The target was uroporphyrin-III C-methyltransferase.

Target sequence: MARIELRRIYAPAGENEGFVVLVDRIWPRGISKERAGVDYWAKSIAPSSELRRWFGHIPDRFPEFESRYEHELDENPDVPGFLDLLGGHDRITLVYAAKDELHNNAVVLSAYLASRV

Starting minibinder sequence: GDEDVYIDVRGTNADAYVTFLQEMERLMGENPELKNAGEKIKRALRKKAKKFMKKKMKKELPLRFSSPFVDKNGKKKTLYVTVILEPKKAKQ

Predicted starting complex, target first:
């Protein structure tokens, strides 16, 4: 099974991150694509704009955000191809912009992927 | 007993939490009978995690949880979870 790690994209990159995947719908401000070290931008996997706006990174909303984002992933036609892409890699790092390291979309996605890749 | 299920995880605050979520989801995917127990422990850990997200700890803090479940054969078992929160260290 692939090892999945998370890193805030504004934090220093690790030395052995494997396949680096940006999991936000909007490209991080202040980071050029040439310098980001992102191997794949999984824009269509990110939460919908409506869900992201509603969540607003409010910690008390995180349990409902988890459930709704998991539901979006269950119905997202791009997820099967994304799983196939990830299956070719032994190590995956999901990168995200949010400041809250616990209450963000990458945390939810990493748990979703753990039983599927 | 020997047939009980164990999850043992360690790491800094966010790393320990994420590792636990991944291991729990993988285990529940392989063992659907653990789903209710796993969800109960996930909720309990989330409540405690709000308390421990500060970077002030000087030594390890073990958090322990358990929940009963019934296996596929109707036998009563226990899911034991230990999450050891480590003090944050300088990156190597």
């Amino acid at each position: 099974m692939a090892r999945i790690e998370l890193r805030r994209i504004y934090a220093p990159a690790g030395e052995n991150e494997g396949f680096v995947v940006l999991v936000d719908r909007i490209w991080p401000r202040g980071i050029s694509k040439e310098r980001a070290g992102v191997d794949y931008w999984a824009k269509s996997i990110a939460p919908s704009s409506e869900l992201r706006r509603w969540f607003g990174h409010i910690p008390d909303r995180f349990p409902e955000f988890e459930s709704r984002y998991e539901h979006e992933l269950d119905e997202n036609p791009d997820v099967p191809g994304f799983l196939d892409l990830l299956g070719g890699h032994d190590r995956i790092t999901l990168v995200y912009a949010a400041k809250d390291e616990l209450h963000n979309n990458a945390v939810v996605l990493s748990a979703y992927l753990a039983s599927r890749v | 007993g020997d047939e009980d299920v164990y999850i043992d995880v360690r790491g800094t605050n966010a790393d320990a939490y994420v590792t636990f979520l991944q291991e729990m989801e993988r285990l529940m995917g392989e063992n659907p009978e653990l789903k209710n127990a796993g969800e109960k422990i996930k909720r309990a850990l989330r409540k405690k995690a709000k308390k421990f997200m500060k970077k002030k700890m000087k030594k390890e803090l073990p958090l322990r949880f358990s929940s009963p479940f019934v296996d596929k054969n109707g036998k009563k078992k226990t899911l034991y979870v230990t999450v050891i929160l480590e003090p944050k260290k300088a990156k190597q």

All structures and all effects on binding described here were computed predictions rather than measurements.

## Design 1: p.Glu25Tyr

The substitution p.Glu25Tyr, in the binder's first helix, was predicted to be neutral. Tyrosine rested against target Ala111 as glutamate had, although the binder adopted a different pose. The aromatic ring brought no evident advantage, and the starting sequence remained the baseline.

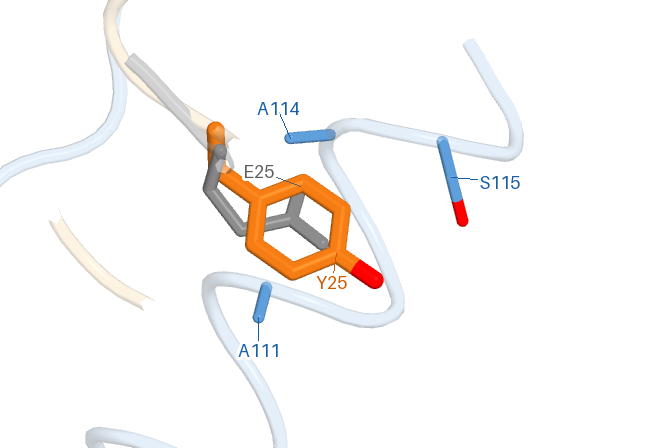
The p.Glu25Tyr site, with the old binder superimposed on the new pose, showing the old side chain in gray, the new one in orange and target Ala111, Ala114 and Ser115 in blue. The close-ups each come from a single predicted structure, whose polar contacts are dashed; the text counts only contacts that most of the models share.

## Design 2: p.Gln22Ile

In the same helix, p.Gln22Ile was predicted to diminish binding. Binder Gln22 had hydrogen-bonded to the backbone of target Ile4 and lain against Ser110 and Ala114. The variant could not be placed reliably, but an isoleucine side chain cannot form that bond, which may explain the loss.

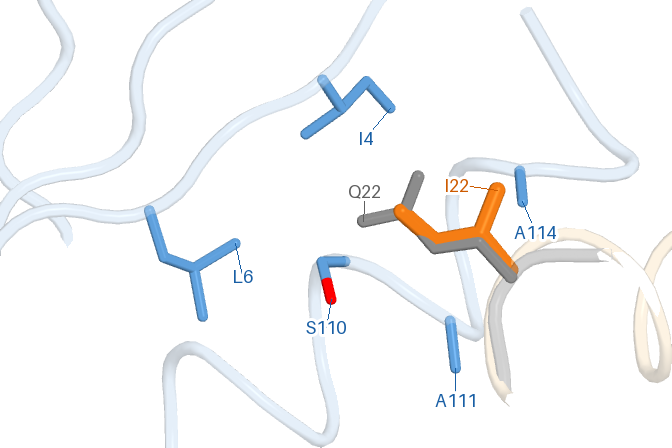
The p.Gln22Ile variant overlaid on the earlier pose, with target Ile4, Leu6, Ser110, Ala111 and Ala114.

## Design 3: p.Tyr17Phe

A binder carrying p.Tyr17Phe was predicted to bind worse. Tyr17, in its first helix, had packed against target Leu102. Phenylalanine lacks only the hydroxyl, suggesting that this group mattered, although the old contacts did not show why and the new pose was uncertain.

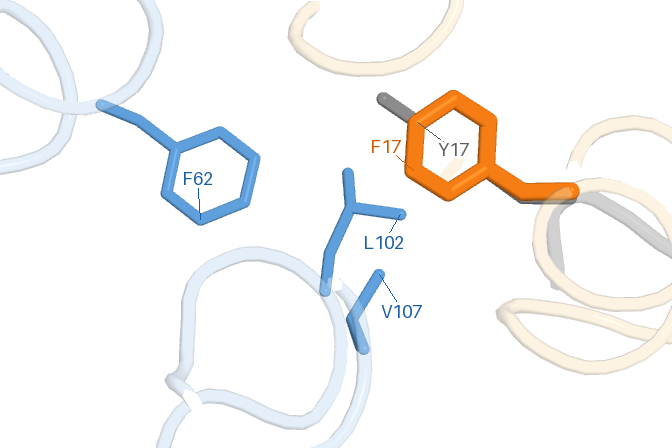
The p.Tyr17Phe site beside target Phe62, Leu102 and Val107.

## Design 4: p.Met53Arg

In the binder's second helix, p.Met53Arg produced a large predicted loss. Methionine had made a nonpolar contact with target Leu102, and no dependable pose emerged with arginine. A charged group was probably a poor partner for the leucine.

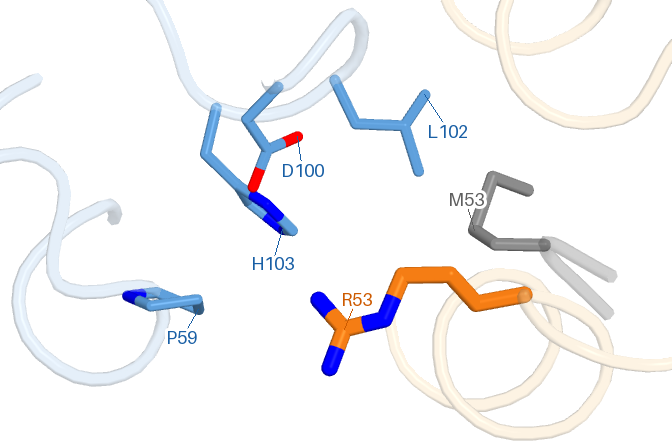
The p.Met53Arg variant overlaid on the earlier pose, with target Pro59, Asp100, Leu102 and His103.

## Design 5: p.Tyr17Leu

The substitution p.Tyr17Leu was predicted to be strongly deleterious. Its geometry was too uncertain to show what replaced the tyrosine's contact with target Leu102. Because leucine fared worse than phenylalanine, the flat aromatic ring probably supplied something that hydrophobicity alone could not.

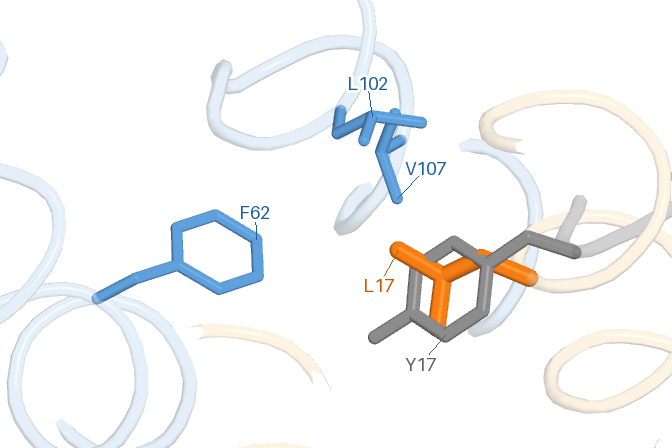
The p.Tyr17Leu site beside target Phe62, Leu102 and Val107.

## Design 6: p.Arg26Leu

With p.Arg26Leu in its first helix, the binder was predicted to bind worse. Arginine had lain against target Met1, and its reach or polar tip may have suited that end of the target chain. The variant gave no trustworthy pose to confirm this, and the starting sequence was still the baseline.

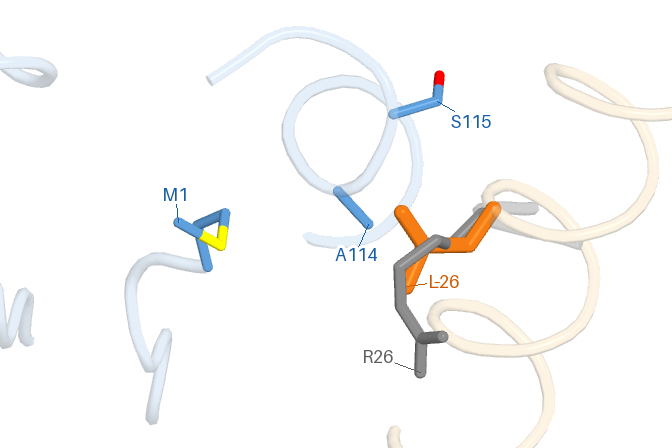
The p.Arg26Leu site with target Met1, Ala114 and Ser115.

## Design 7: p.Glu25Arg

The charge reversal p.Glu25Arg was predicted to boost binding. Arginine kept the contact with target Ala111 and formed a salt bridge with Glu70, despite lying near the target's positively charged Arg116. Elsewhere, binder Lys42 gained a salt bridge with target Glu66.

The benefit may have come from removing an acid near Glu70 without introducing a bulky hydrophobic group, as tyrosine had, and need not have depended on the new bridge at position 25. This design became the baseline.

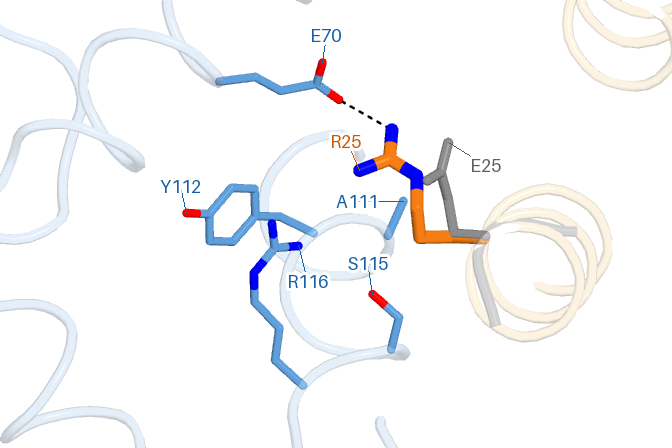
The p.Glu25Arg site with target Glu70, Ala111, Tyr112, Ser115 and Arg116.

## Design 8: p.Arg10Lys

Predicted binding was essentially unchanged by p.Arg10Lys, in the binder's first strand. The exchange preserved the positive charge, and neither residue made a persistent contact with the target. It was not carried forward.

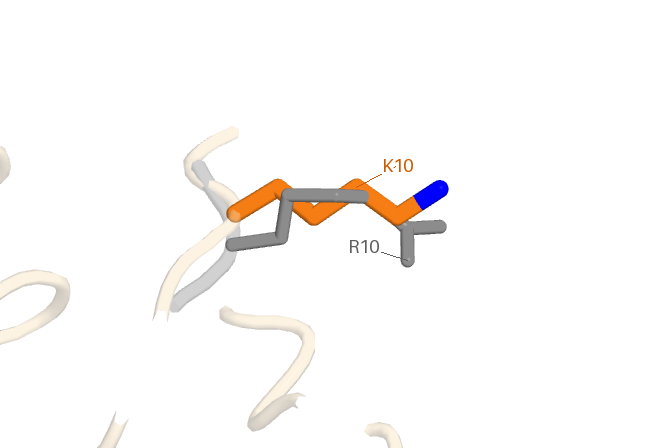
The p.Arg10Lys site, with no target residue near enough to draw.

## Design 9: p.Lys50Glu

In the second helix, p.Lys50Glu gave a predicted gain. Lysine had formed a salt bridge with target Asp60, whereas glutamate settled against target Leu102 and His103 and hydrogen-bonded to the histidine. Binder Ala49 also came into contact with Leu102. Fitting closely against this loop was apparently worth more than the ion pair, and the substitution joined the baseline.

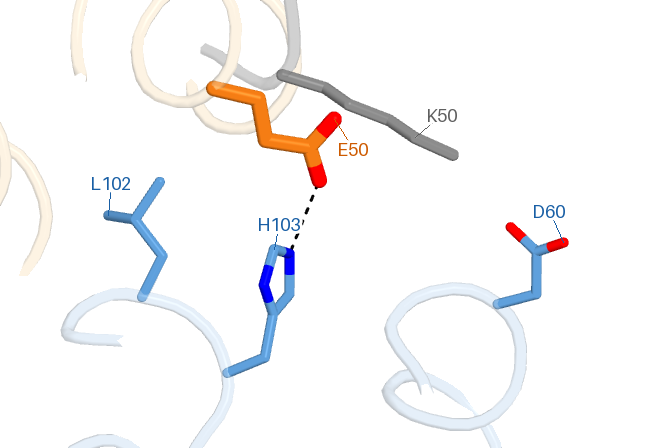
The p.Lys50Glu site with target Asp60, Leu102 and His103.

## Design 10: p.Asn13Ala

The substitution p.Asn13Ala was predicted to be beneficial and was kept. Asparagine had made no lasting target contact and alanine only grazed target Leu102, but binder Leu21 gained packing against target Ala111. Alanine favors helices more than asparagine does, so it may have acted indirectly by steadying the first helix, which carried both positions.

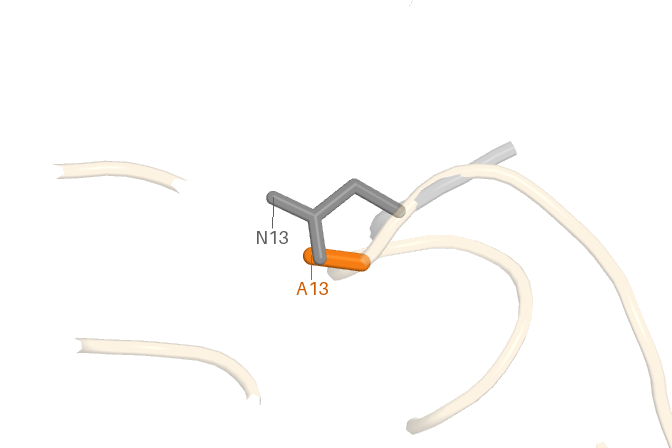
The p.Asn13Ala site, with no target residue near enough to draw.

## Design 11: p.Asn36Pro

In the second helix, p.Asn36Pro was predicted to be neutral. Neither residue engaged the target consistently. Proline often disrupts helices, but it appeared to be tolerated here. The baseline retained Asn36.

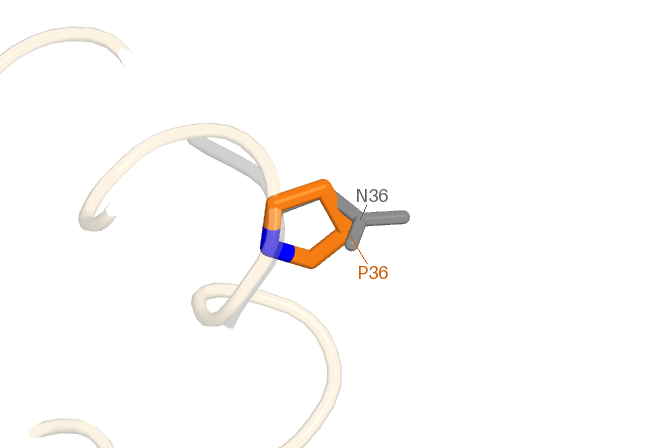
The p.Asn36Pro site, with no target residue near enough to draw.

## Design 12: p.Gln22Met

A predicted loss followed p.Gln22Met, which was set aside. Methionine packed against target Ile4, Ser110 and Ala114 but lacked glutamine's hydrogen bond to the Ile4 backbone. Both a branched and a flexible nonpolar replacement had now fared worse, suggesting that the amide was the valuable feature of binder Gln22.

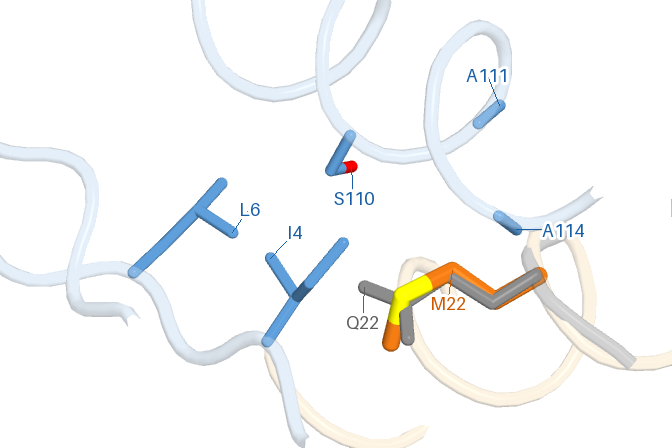
The p.Gln22Met site with target Ile4, Leu6, Ser110, Ala111 and Ala114.

## Design 13: p.Arg25Ala

The p.Arg25Ala variant was predicted to bind about as well as the baseline. Alanine only brushed target Ala111 and Ser115, the salt bridge to Glu70 disappeared, and binder Leu21 lost its contact with Ala111. The bridge thus seemed dispensable, perhaps because repulsion from target Arg116 had offset it. The baseline kept Arg25.

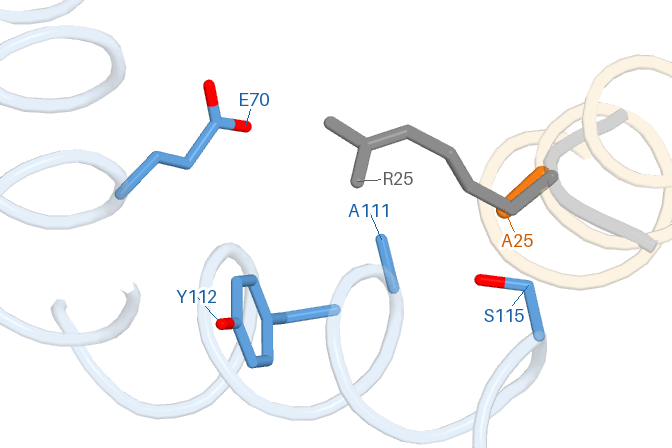
The p.Arg25Ala site with target Glu70, Ala111, Tyr112 and Ser115.

## Design 14: p.Glu50Tyr

Neither a gain nor a loss was predicted for p.Glu50Tyr. Tyrosine gave up the hydrogen bond to target His103 but still lay against Leu102 and His103, and also reached Pro59. Meanwhile, binder Arg46 traded its salt bridge with target Glu66 for packing and a hydrogen bond with His103. These changes may have balanced, with loop packing the feature that mattered in both designs. Glu50 stayed in the baseline.

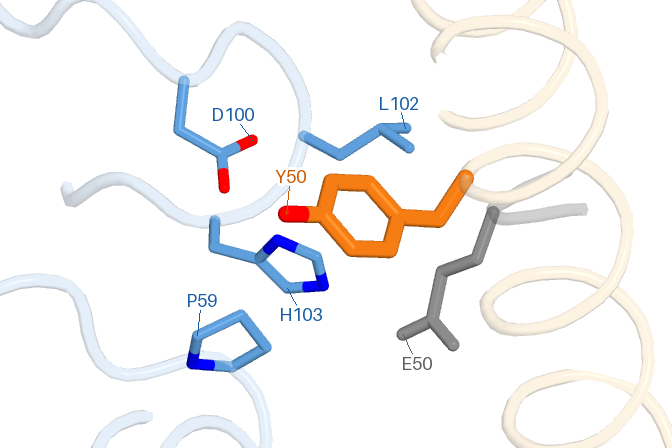
The p.Glu50Tyr site with target Pro59, Asp100, Leu102 and His103.

## Design 15: p.Arg25Ile

The substitution p.Arg25Ile was predicted to be deleterious and was not kept. Isoleucine contacted target Ala114 and Ser115 instead of Glu70 and Ala111. Losing the salt bridge was an unlikely explanation, since alanine had lost it without penalty. More plausibly, a bulky, β-branched side chain suited this helical site poorly.

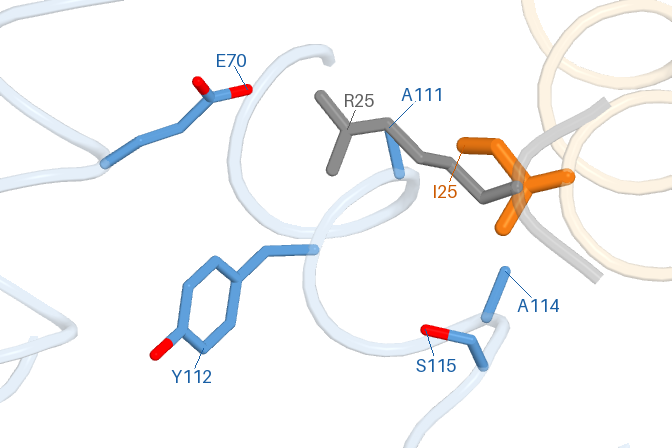
The p.Arg25Ile site with target Glu70, Ala111, Tyr112, Ala114 and Ser115.

## Design 16: p.Val18Ala, p.Gly29Val and p.Leu85Ile

A design combining p.Val18Ala, p.Gly29Val and p.Leu85Ile was predicted to bind better and became the baseline. In the binder's first helix, Val18 had packed against target Leu6 and Val107, whereas alanine only skimmed Leu6 and Ser110. Farther along that helix, Val29 lightly met target Ser115, where glycine had made no regular contact. Position 85, in the third strand, had no stable target contact with either side chain.

These sparse contacts did not explain the gain, and no single substitution could be credited because none was tried alone.

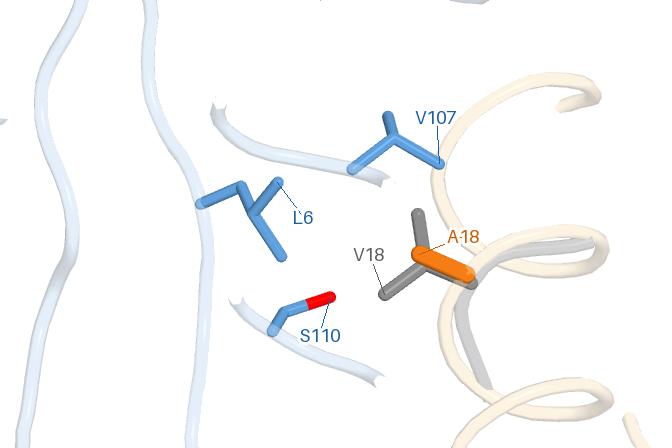
The p.Val18Ala site with target Leu6, Val107 and Ser110.

## What the predictions favored

Design 16 was the best overall and was predicted to bind far better than the starting sequence, with a confidently modelled interface. It carried p.Asn13Ala, p.Val18Ala, p.Glu25Arg, p.Gly29Val, p.Lys50Glu and p.Leu85Ile.

Final sequence: GDEDVYIDVRGTAADAYATFLQEMRRLMVENPELKNAGEKIKRALRKKAEKFMKKKMKKELPLRFSSPFVDKNGKKKTLYVTVIIEPKKAKQ

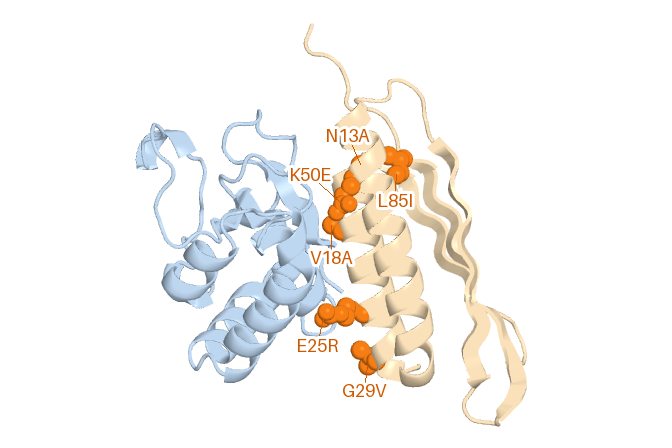
The whole final complex, with the target in pale blue, the binder in pale orange and side chains that differ from the start as orange spheres.

The predictions favored a binder that gathered side chains around target Leu102, which was contacted by binder Tyr17, Ala49, Glu50 and Met53. Position 17 did best with tyrosine, and position 53 with nonpolar methionine rather than arginine. Position 50 accepted glutamate or tyrosine, both of which lay against target Leu102 and His103.

Near the start of the target chain, the predictions favored polar side chains able to bond to backbone. In the final model, binder Gln22 hydrogen-bonded to target Ile4, and binder Arg26 to target Ala2 and Ala114. Nearby, binder position 25 did best with arginine or alanine, while alanine was preferred to asparagine at position 13. Binder Lys42 and Arg46 paired with target Glu66, binder Ala14 and Lys88 met target Glu101, and binder Leu21 rested on target Ala111, although none of these binder positions was varied.

The changes to avoid, by prediction, were above all leucine at binder position 17 and arginine at 53. Also disfavored were phenylalanine at 17, nonpolar replacements at 22 or 26, lysine at 50, and an acidic or bulky hydrophobic residue at 25.